The target is a DUF2147 domain-containing protein from Flavobacteriaceae, possibly a single domain of it: MKQLLLTFLCLITLISCAQNNDEIVGTWTVKNQYYEAEYEVVEYKGKFFGKIHYYNDGKNEYKGNNEKKDYFLTDVEKKGKKYINGKMYLPGGSYYEVIFTLKNKDKLEALMTVEGQPYKETWKRKKKK

The starting antibody Fv, numbered sequentially along each chain, is: VH: QVQLQHSGGGLEQPGGSLRISCAASGFTYYTYADSWVRQAPGKGLQWVSTISANGDDTHYADSVRGRFTVSRDTSKNMVYLQMNSLRVEDTALYYCVKKYLVRPFWGQGTLVTVSS VL: DIQMTQSPATLSVSPGETVTLSCRASQSVEIFLAWYRHKAGQAPMILVSGASYRRSGAPARFSGSGYGTEFTLTITSLQSEDFAVYYCLQEDELPPTFGQGTKVEVK

The two are predicted to dock like this:
Amino acid sequence: MKQLLLTFLCLITLISCAQNNDEIVGTWTVKNQYYEAEYEVVEYKGKFFGKIHYYNDGKNEYKGNNEKKDYFLTDVEKKGKKYINGKMYLPGGSYYEVIFTLKNKDKLEALMTVEGQPYKETWKRKKKK
Amino acid sequence: QVQLQHSGGGLEQPGGSLRISCAASGFTYYTYADSWVRQAPGKGLQWVSTISANGDDTHYADSVRGRFTVSRDTSKNMVYLQMNSLRVEDTALYYCVKKYLVRPFWGQGTLVTVSS
Amino acid sequence: DIQMTQSPATLSVSPGETVTLSCRASQSVEIFLAWYRHKAGQAPMILVSGASYRRSGAPARFSGSGYGTEFTLTITSLQSEDFAVYYCLQEDELPPTFGQGTKVEVK
């Protein structure tokens, strides 16, 4: 009884620790020369996906619907210290390949391939109040 | 396929003002980030100013901050550089550079001469 | 600001030669470095971006390499249009900054 209960508690604790969110998960803000936005990265079945909360490039403004599973960023996989194989979709269904690197807990670097060339932008973690 | 056309250059006195502009024609689907780059006689290329595609962020070289103002008219794909309190060292060929992600487009430049 | 230093300042060469131009950054710019050719009376022409990515429209005789603080542009078999001034440009941080230029002139 005591030994089985301790084993069960360890399994519950391991399950709770294994359910900790990956550091890429969360809400990220972007402000650069082209646009400003707020994205949410979530995990699903071992991969990572991104939703748009807000986007504005001066010509187009979009406020996302958090109730929908409309992902602009799909299929990101963690491999070592990088997050690879991501697809960042544009309106019309084409996409850029993207790789992420956490520079620190609050700074995520997105490296995209645009027309065969590298393009980098920085995503900053939005802090909860 | 993007063509850039400069206008507004010329001769001005120190302390005077001048506005130069750059227009895009051809493919204009994207909202570009706009920069001004200048080359003084006998000198290299120098970045002057950048305005973000949405118009909210402007950046200036220290040598022009407080004297020059970059602005844009997105509906016309125009960028402007208002140059106030002109100095002789502002004499240069001024290029506009329109950029979307990895694609820069350079204009042919407009000459600004500042002399007594 | 990131200072970009080019060498040599001037290079006197004959058509058909192979040359290598150098660019050094005051701090790492990773791969976010571009090379331009600037001929008098024309707008600067981008040749290479991302340190080594030859741009569409740039002749195959141009190649770039480097990472961090040290970069090179190699021009094989110089043509008449290659006698010009070459600039490196870092775009890793604002403000973007140019090197002073390397003038390539006919011997």

All structures and binding effects described here are computed predictions, and none has been measured.

What happens when light-chain p.Gly50Ser, p.Tyr53Ser and p.Leu94Ile are made together? They are predicted to destabilize the complex, so the starting design remains the parent. In that design, light-chain Tyr53 in CDR-L2 lies against target Gly116, Gln117 and Pro118, while light-chain Gly50 and Leu94 only graze target Pro118 and Gln33, respectively. The mutant cannot be placed reliably on the target, so its contacts are unknown and no single change can be blamed.

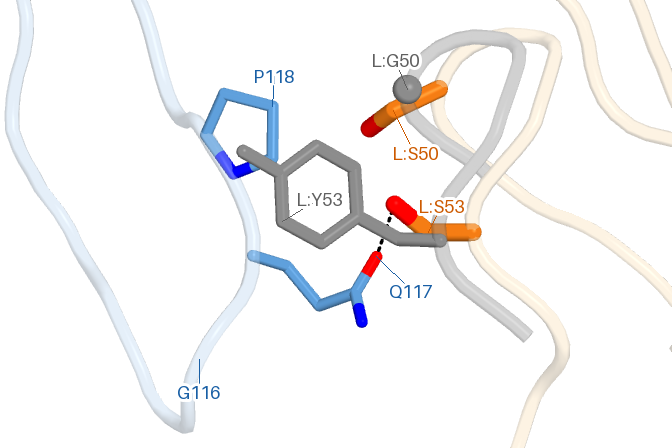
Light-chain p.Tyr53Ser and p.Gly50Ser are shown with target Gly116, Gln117 and Pro118, with old side chains gray, new ones orange and target residues blue. These views use one predicted model apiece and draw its polar contacts as dashes; some don't hold up in repeat predictions, and the text doesn't count them.

What does light-chain p.Tyr53Ile do? It is predicted to stabilize the complex greatly, and this mutant becomes the parent. Where the tyrosine ring spans target Gly116 to Pro118, isoleucine rests on Gln117 alone. Elsewhere, light-chain Leu94 settles against target Gln33, and heavy-chain Arg103 stops packing against target Glu115. A compact, branched side chain may fit this spot better, although the contacts do not explain so large a gain.

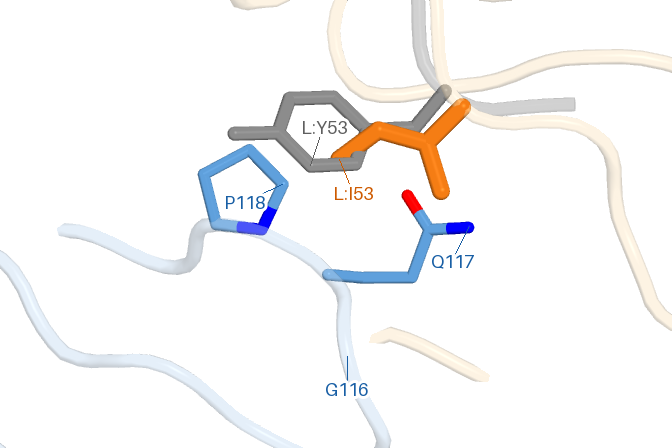
Light-chain p.Tyr53Ile appears beside target Gly116, Gln117 and Pro118.

How do heavy-chain p.Thr31Lys and p.Asp56Arg fare? The pair is predicted to stabilize the complex, and both are carried forward. Heavy-chain Thr31 in CDR-H1 hydrogen-bonds to the backbone of target Asp57; lysine trades that bond for a salt bridge and still packs against the residue. Heavy-chain Asp56 sits near the similarly negative target Glu36, which arginine only brushes. Heavy-chain Tyr30 and Tyr100 also gain contact with target Lys59 and Tyr34, respectively. Better charge matching is a plausible cause, but the two contributions cannot be separated.

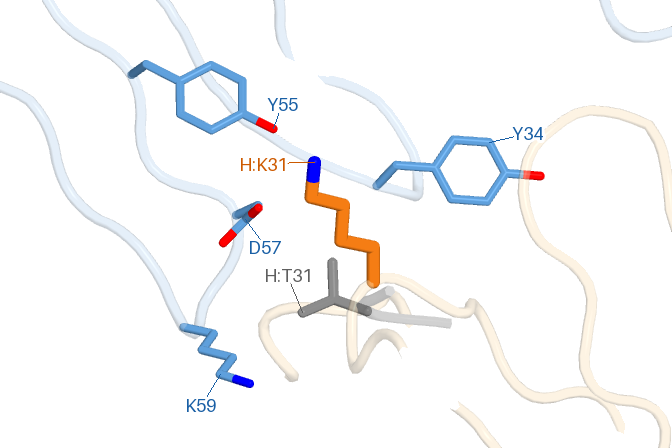
Heavy-chain p.Thr31Lys is drawn with target Tyr34, Tyr55, Asp57 and Lys59.

What if light-chain p.Ile53Tyr puts the tyrosine back? The reversal is predicted to destabilize the complex, and the parent keeps isoleucine. Besides touching target Gln117, as isoleucine does, the ring reaches target Gly116, and the residue hydrogen-bonds to the backbone of target Glu115. Heavy-chain Tyr30 gains a hydrogen bond to target Asp57, and heavy-chain Val102 meets target Glu115. These additions do not explain the loss: more contacts need not mean a better design.

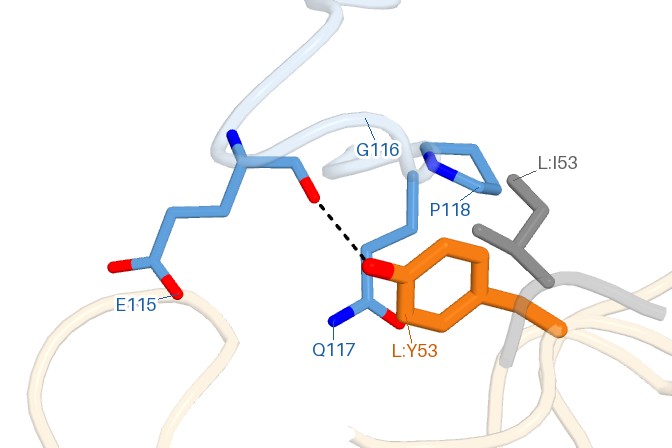
Light-chain p.Ile53Tyr is shown with target Glu115, Gly116, Gln117 and Pro118.

What follows from heavy-chain p.Lys99Leu and p.Tyr100Phe with light-chain p.Gly50Phe? This mutant is predicted to destabilize the complex severely and is set aside. In the parent, heavy-chain Tyr100 leans on target Tyr34, which heavy-chain Lys99 just reaches, and light-chain Gly50 skims target Gln117 and Pro118. A phenyl ring replacing glycine could crowd that strand, but this is conjecture, given simultaneous changes and no dependable bound structure.

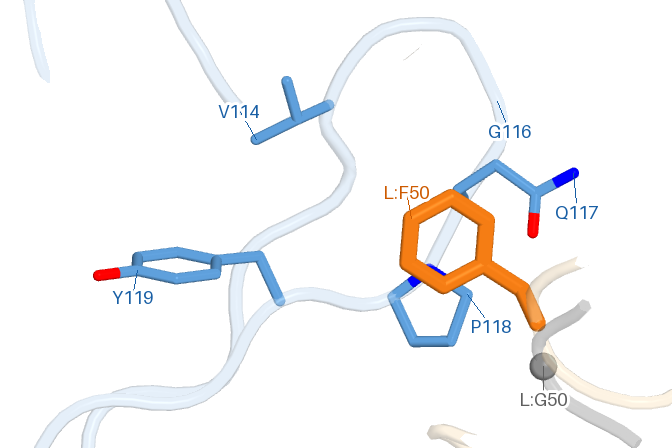
Light-chain p.Gly50Phe is overlaid on the parent's pose, near target Val114, Gln117, Pro118 and Tyr119.

How does the complex respond to heavy-chain p.Ala53Leu? The change is predicted to destabilize it greatly, so alanine stays. Both residues at this CDR-H2 position make a backbone-to-backbone hydrogen bond with target Gln33 and lie against target Tyr34. Leucine also extends to target Asp57. With no contact lost, one possible reading is that leucine is too long to sit comfortably between these target loops.

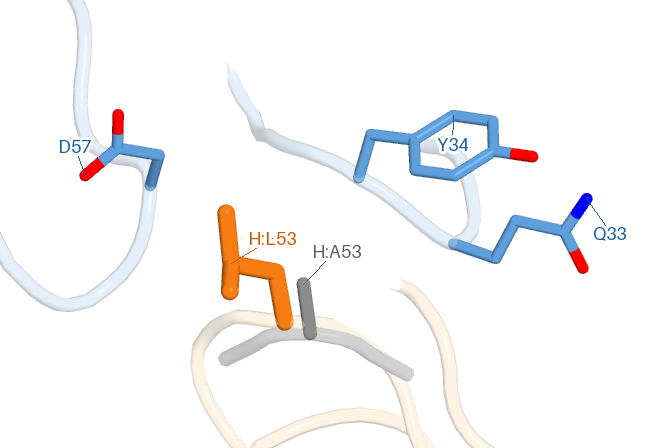
Heavy-chain p.Ala53Leu appears with target Gln33, Tyr34 and Asp57.

What is the effect of heavy-chain p.Tyr30His? It is predicted to leave the stability of the complex essentially unchanged, and the parent is retained. Histidine lies against target Lys59 just as tyrosine does, which suggests that either flat ring offers an adequate surface for the lysine side chain.

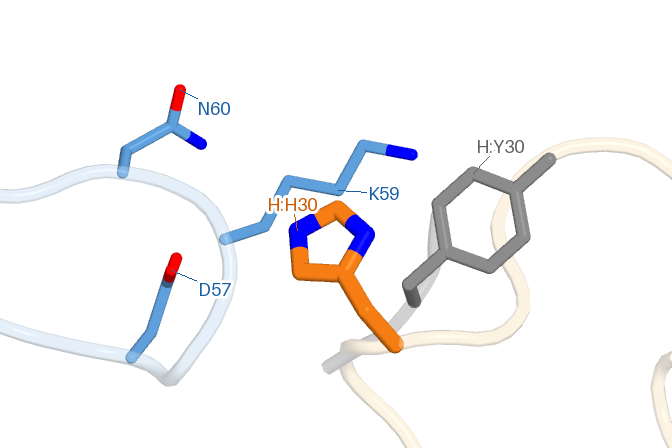
Heavy-chain p.Tyr30His is drawn beside target Asp57, Lys59 and Asn60.

What about heavy-chain p.Val102Pro in CDR-H3? Proline is predicted to destabilize the complex sharply and is not kept. It preserves valine's contacts with target Val114 and Gln117 and adds target Glu115, while light-chain Glu30 gains a salt bridge to target Lys120. However, heavy-chain Leu101 loses its backbone hydrogen bond to target Tyr34 and its contact with target Tyr96, and heavy-chain Tyr100 comes off Tyr34. Proline's restricted backbone probably reshapes the loop at its neighbors' expense.

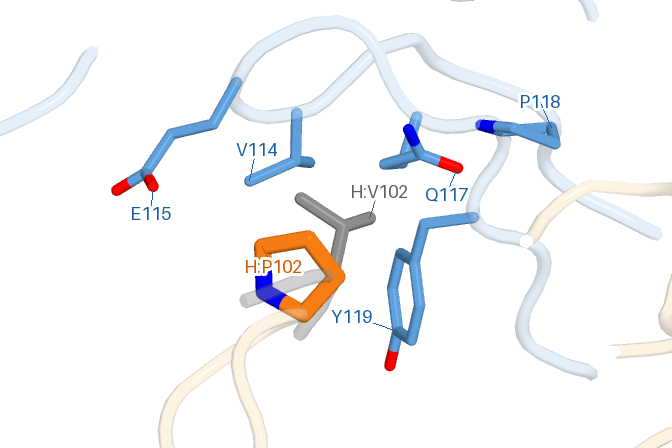
Heavy-chain p.Val102Pro is shown with target Val114, Glu115, Gln117 and Tyr119.

What comes of light-chain p.Phe32Tyr, p.Ser49Asn and p.Arg54Thr? Together they are predicted to destabilize the complex, and the parent stands. Light-chain Phe32 in CDR-L1 covers target Leu111, Pro118, Tyr119 and Lys120, whereas tyrosine retains only Lys120. Light-chain Ser49, in the framework, hydrogen-bonds to target Gln117, but asparagine merely grazes Gln117 and Pro118. Light-chain position 54 hardly reaches target Gln117 either way. A hydroxyl on a largely nonpolar patch and the missing hydrogen bond could both contribute.

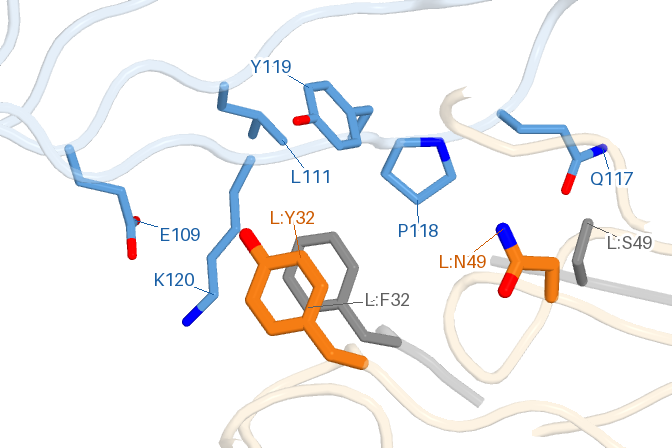
Light-chain p.Phe32Tyr and p.Ser49Asn appear with target Leu111, Gln117, Pro118, Tyr119 and Lys120.

How do heavy-chain p.Ala33Val, p.Ala53Val and p.Tyr100Val behave together? They are predicted to stabilize the complex, making this mutant the parent. Heavy-chain Val33 and Val53 keep the alanines' contacts with target Gln33 and Tyr34, including the backbone hydrogen bond at position 53, while heavy-chain Val100 largely withdraws from Tyr34. Heavy-chain Lys99 gains a backbone hydrogen bond to that tyrosine, and heavy-chain Tyr30 now packs against and hydrogen-bonds to target Asp57. The salt bridge from heavy-chain Asp57 to target Lys31 is lost. Valine may fill space beside the target loop without leucine's reach, though no single change can take the credit.

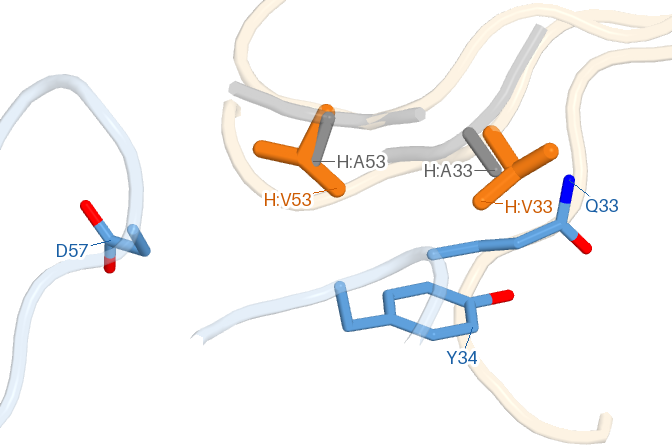
Heavy-chain p.Ala53Val and p.Ala33Val are drawn with target Gln33, Tyr34 and Asp57.

What if heavy-chain p.Val102Thr joins light-chain p.Ile31Met and p.Asp92Gln? The combination is predicted to destabilize the complex and is dropped. Heavy-chain Thr102 still meets target Val114, Gln117 and Tyr119, and light-chain Met31 still meets target Pro118. At light-chain position 92, the salt bridge to target Lys120 becomes a hydrogen bond. Light-chain Phe32 leaves target Leu111, while heavy-chain Lys31 regains a salt bridge to target Asp57. The lost charge pair or threonine's polarity may be costly, but neither is tested alone.

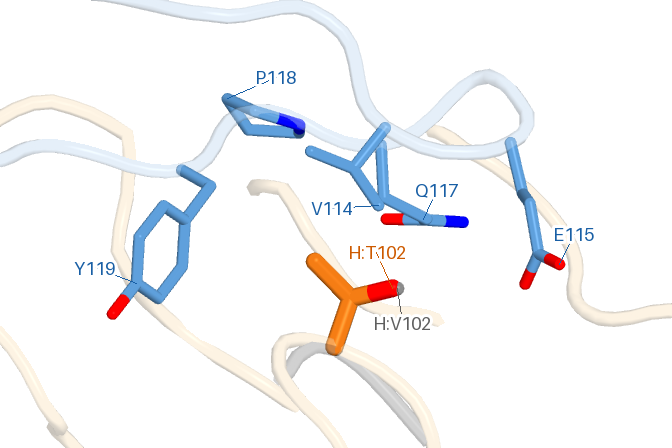
Heavy-chain p.Val102Thr is shown beside target Val114, Glu115, Gln117 and Tyr119.

What do heavy-chain p.Lys99Ile and light-chain p.Ile31Leu do? They are predicted to destabilize the complex greatly, so neither is kept. Heavy-chain position 99 retains its backbone hydrogen bond to target Tyr34, and light-chain position 31 stays against target Pro118. The contacts leave this result unexplained.

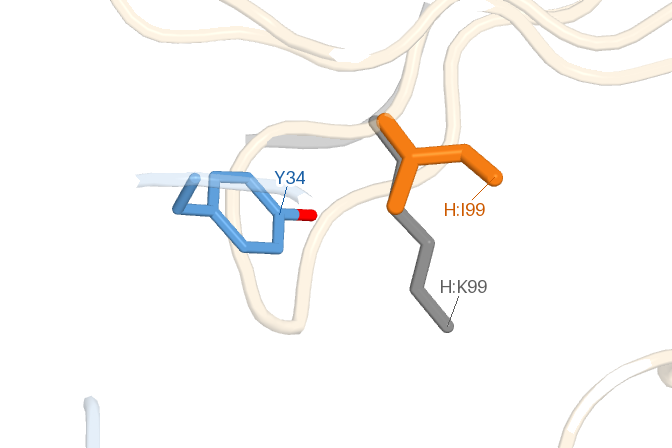
Heavy-chain p.Lys99Ile appears next to target Tyr34.

How does heavy-chain p.Lys99Asp fare on its own? Reversing the charge is predicted to destabilize the complex, and lysine stays. The backbone hydrogen bond to target Tyr34 survives, and heavy-chain His59 gains a hydrogen bond to target Gln33. Since the contacts show no loss, lysine may matter indirectly, through its charge or by supporting the shape of CDR-H3.

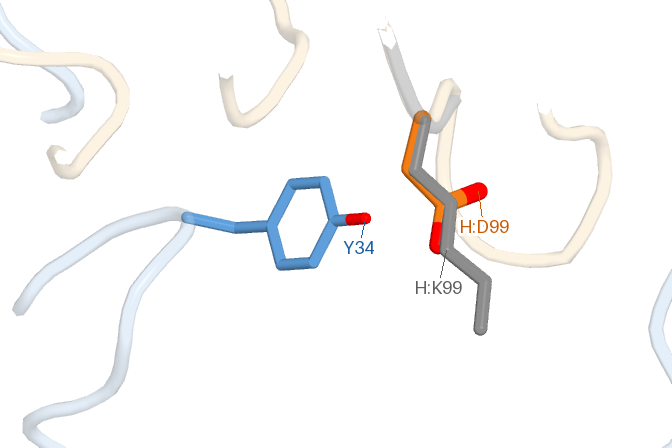
Heavy-chain p.Lys99Asp is drawn with target Tyr34.

What results from heavy-chain p.Asn54Ser with light-chain p.Leu33Val and p.Arg55Tyr? This set is predicted to destabilize the complex, leaving the parent in place. Before and after, heavy-chain position 54 skims target Asp57 and Gly58, light-chain position 33 has no lasting target contact, and light-chain position 55 rests on target Gln117. Light-chain Ile53 gains a backbone hydrogen bond to Gln117, but light-chain Phe32 loses target Pro118. The adjacent valine may shift that ring, although the cause is not isolated.

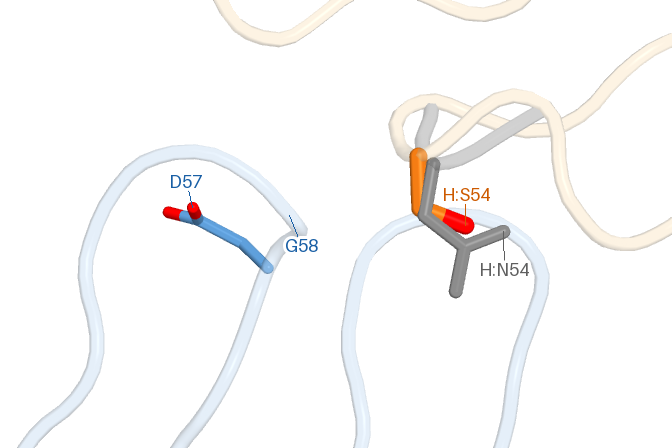
Heavy-chain p.Asn54Ser is shown near target Asp57 and Gly58.

What happens with heavy-chain p.Ser52Ala plus light-chain p.Phe32Leu and p.Gly50Leu? The mutant is predicted to destabilize the complex severely and is discarded. In the parent, heavy-chain Ser52 touches target Gln33, light-chain Phe32 covers target Leu111, Pro118 and Lys120, and light-chain Gly50 grazes target Gln117 and Pro118. The mutant's placement is too uncertain to assign contacts. Losing the ring and adding bulk in place of glycine are both plausible causes.

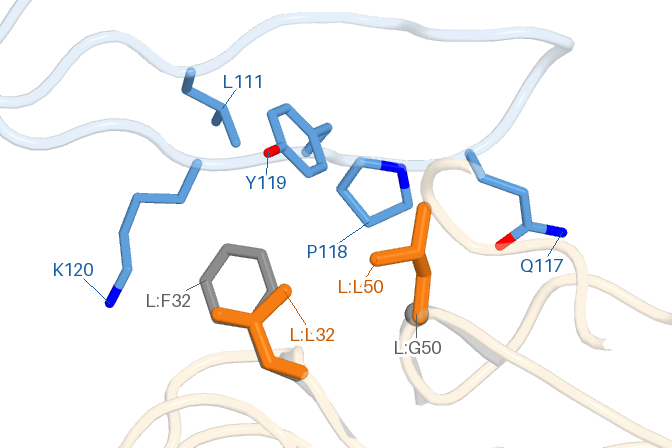
Light-chain p.Phe32Leu and p.Gly50Leu are overlaid on the parent's pose, with target Leu111, Gln117, Pro118 and Lys120.

What does light-chain p.Phe32Asn do alone? It is predicted to destabilize the complex greatly, and phenylalanine is retained. No trustworthy bound arrangement emerges. Small, polar asparagine probably cannot replace the broad nonpolar face that the ring presents to target Leu111, Pro118 and Lys120.

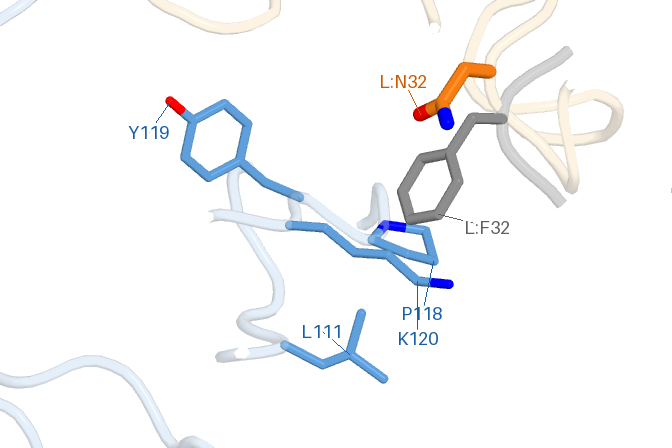
Light-chain p.Phe32Asn appears with target Leu111, Pro118, Tyr119 and Lys120.

How do heavy-chain p.Lys31Arg and p.Arg103Pro fare with light-chain p.Ser49Gly? They are predicted to destabilize the complex sharply, and the parent is unchanged. In the parent, heavy-chain Lys31 hydrogen-bonds to target Tyr55, heavy-chain Arg103 packs against target Glu115 and forms a salt bridge with it, and light-chain Ser49 hydrogen-bonds to target Gln117. The mutant cannot be positioned with confidence. Proline removes a charge and glycine a hydroxyl, so several polar links may fail at once.

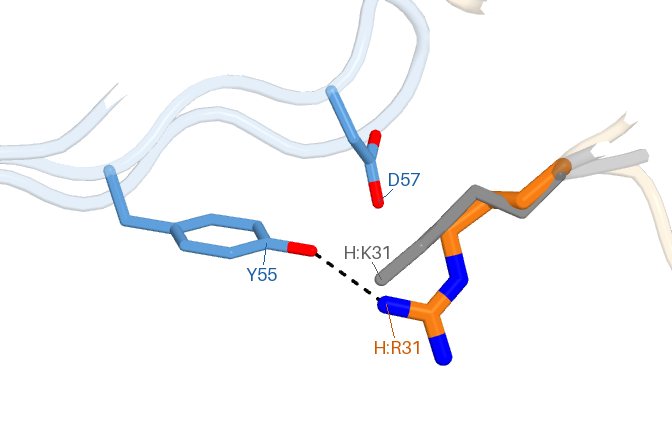
Heavy-chain p.Lys31Arg is drawn beside target Tyr55 and Asp57.

The best design overall carries light-chain p.Tyr53Ile and heavy-chain p.Thr31Lys, p.Ala33Val, p.Ala53Val, p.Asp56Arg and p.Tyr100Val. Together these changes are predicted to stabilize the complex greatly relative to the start, and the interface is modelled with confidence.

Its sequence is: VH: QVQLQHSGGGLEQPGGSLRISCAASGFTYYKYVDSWVRQAPGKGLQWVSTISVNGRDTHYADSVRGRFTVSRDTSKNMVYLQMNSLRVEDTALYYCVKKVLVRPFWGQGTLVTVSS VL: DIQMTQSPATLSVSPGETVTLSCRASQSVEIFLAWYRHKAGQAPMILVSGASIRRSGAPARFSGSGYGTEFTLTITSLQSEDFAVYYCLQEDELPPTFGQGTKVEVK

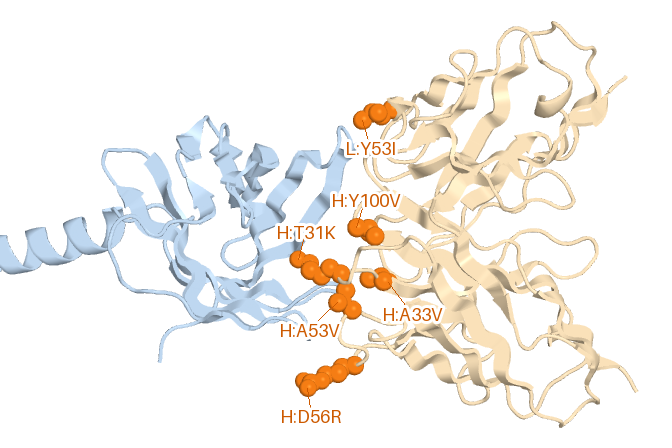
The whole final complex is shown with the target pale blue, the binder pale orange and side chains that differ from the start as orange spheres.

What, then, does this target want from a binder? Around target Gln33 and Tyr34, the predictions favor compact nonpolar residues at heavy-chain positions 33 and 53, with backbone hydrogen bonds from heavy-chain positions 53, 99 and 101. They favor keeping heavy-chain Lys99, along with hydrophobic heavy-chain Leu101 and Val102 over the surface formed by target Tyr34, Tyr96, Val114 and Tyr119.

Along the target strand from Gln117 to Lys120, they favor phenylalanine at light-chain position 32 and isoleucine over tyrosine at light-chain position 53. The preferred polar partners are less certain, because they are only changed in groups: light-chain Ser49 for target Gln117, light-chain Asp92 for target Lys120, heavy-chain Arg103 for target Glu115, and positive residues at heavy-chain positions 31 and 56 near target Asp57 and Glu36.

The predictions argue against leucine at heavy-chain position 53, aspartate at heavy-chain position 99, proline at heavy-chain position 102 and a small polar residue at light-chain position 32. Light-chain Gly50 also seems best left alone, since every mutant replacing it fares worse, though always in company with other changes.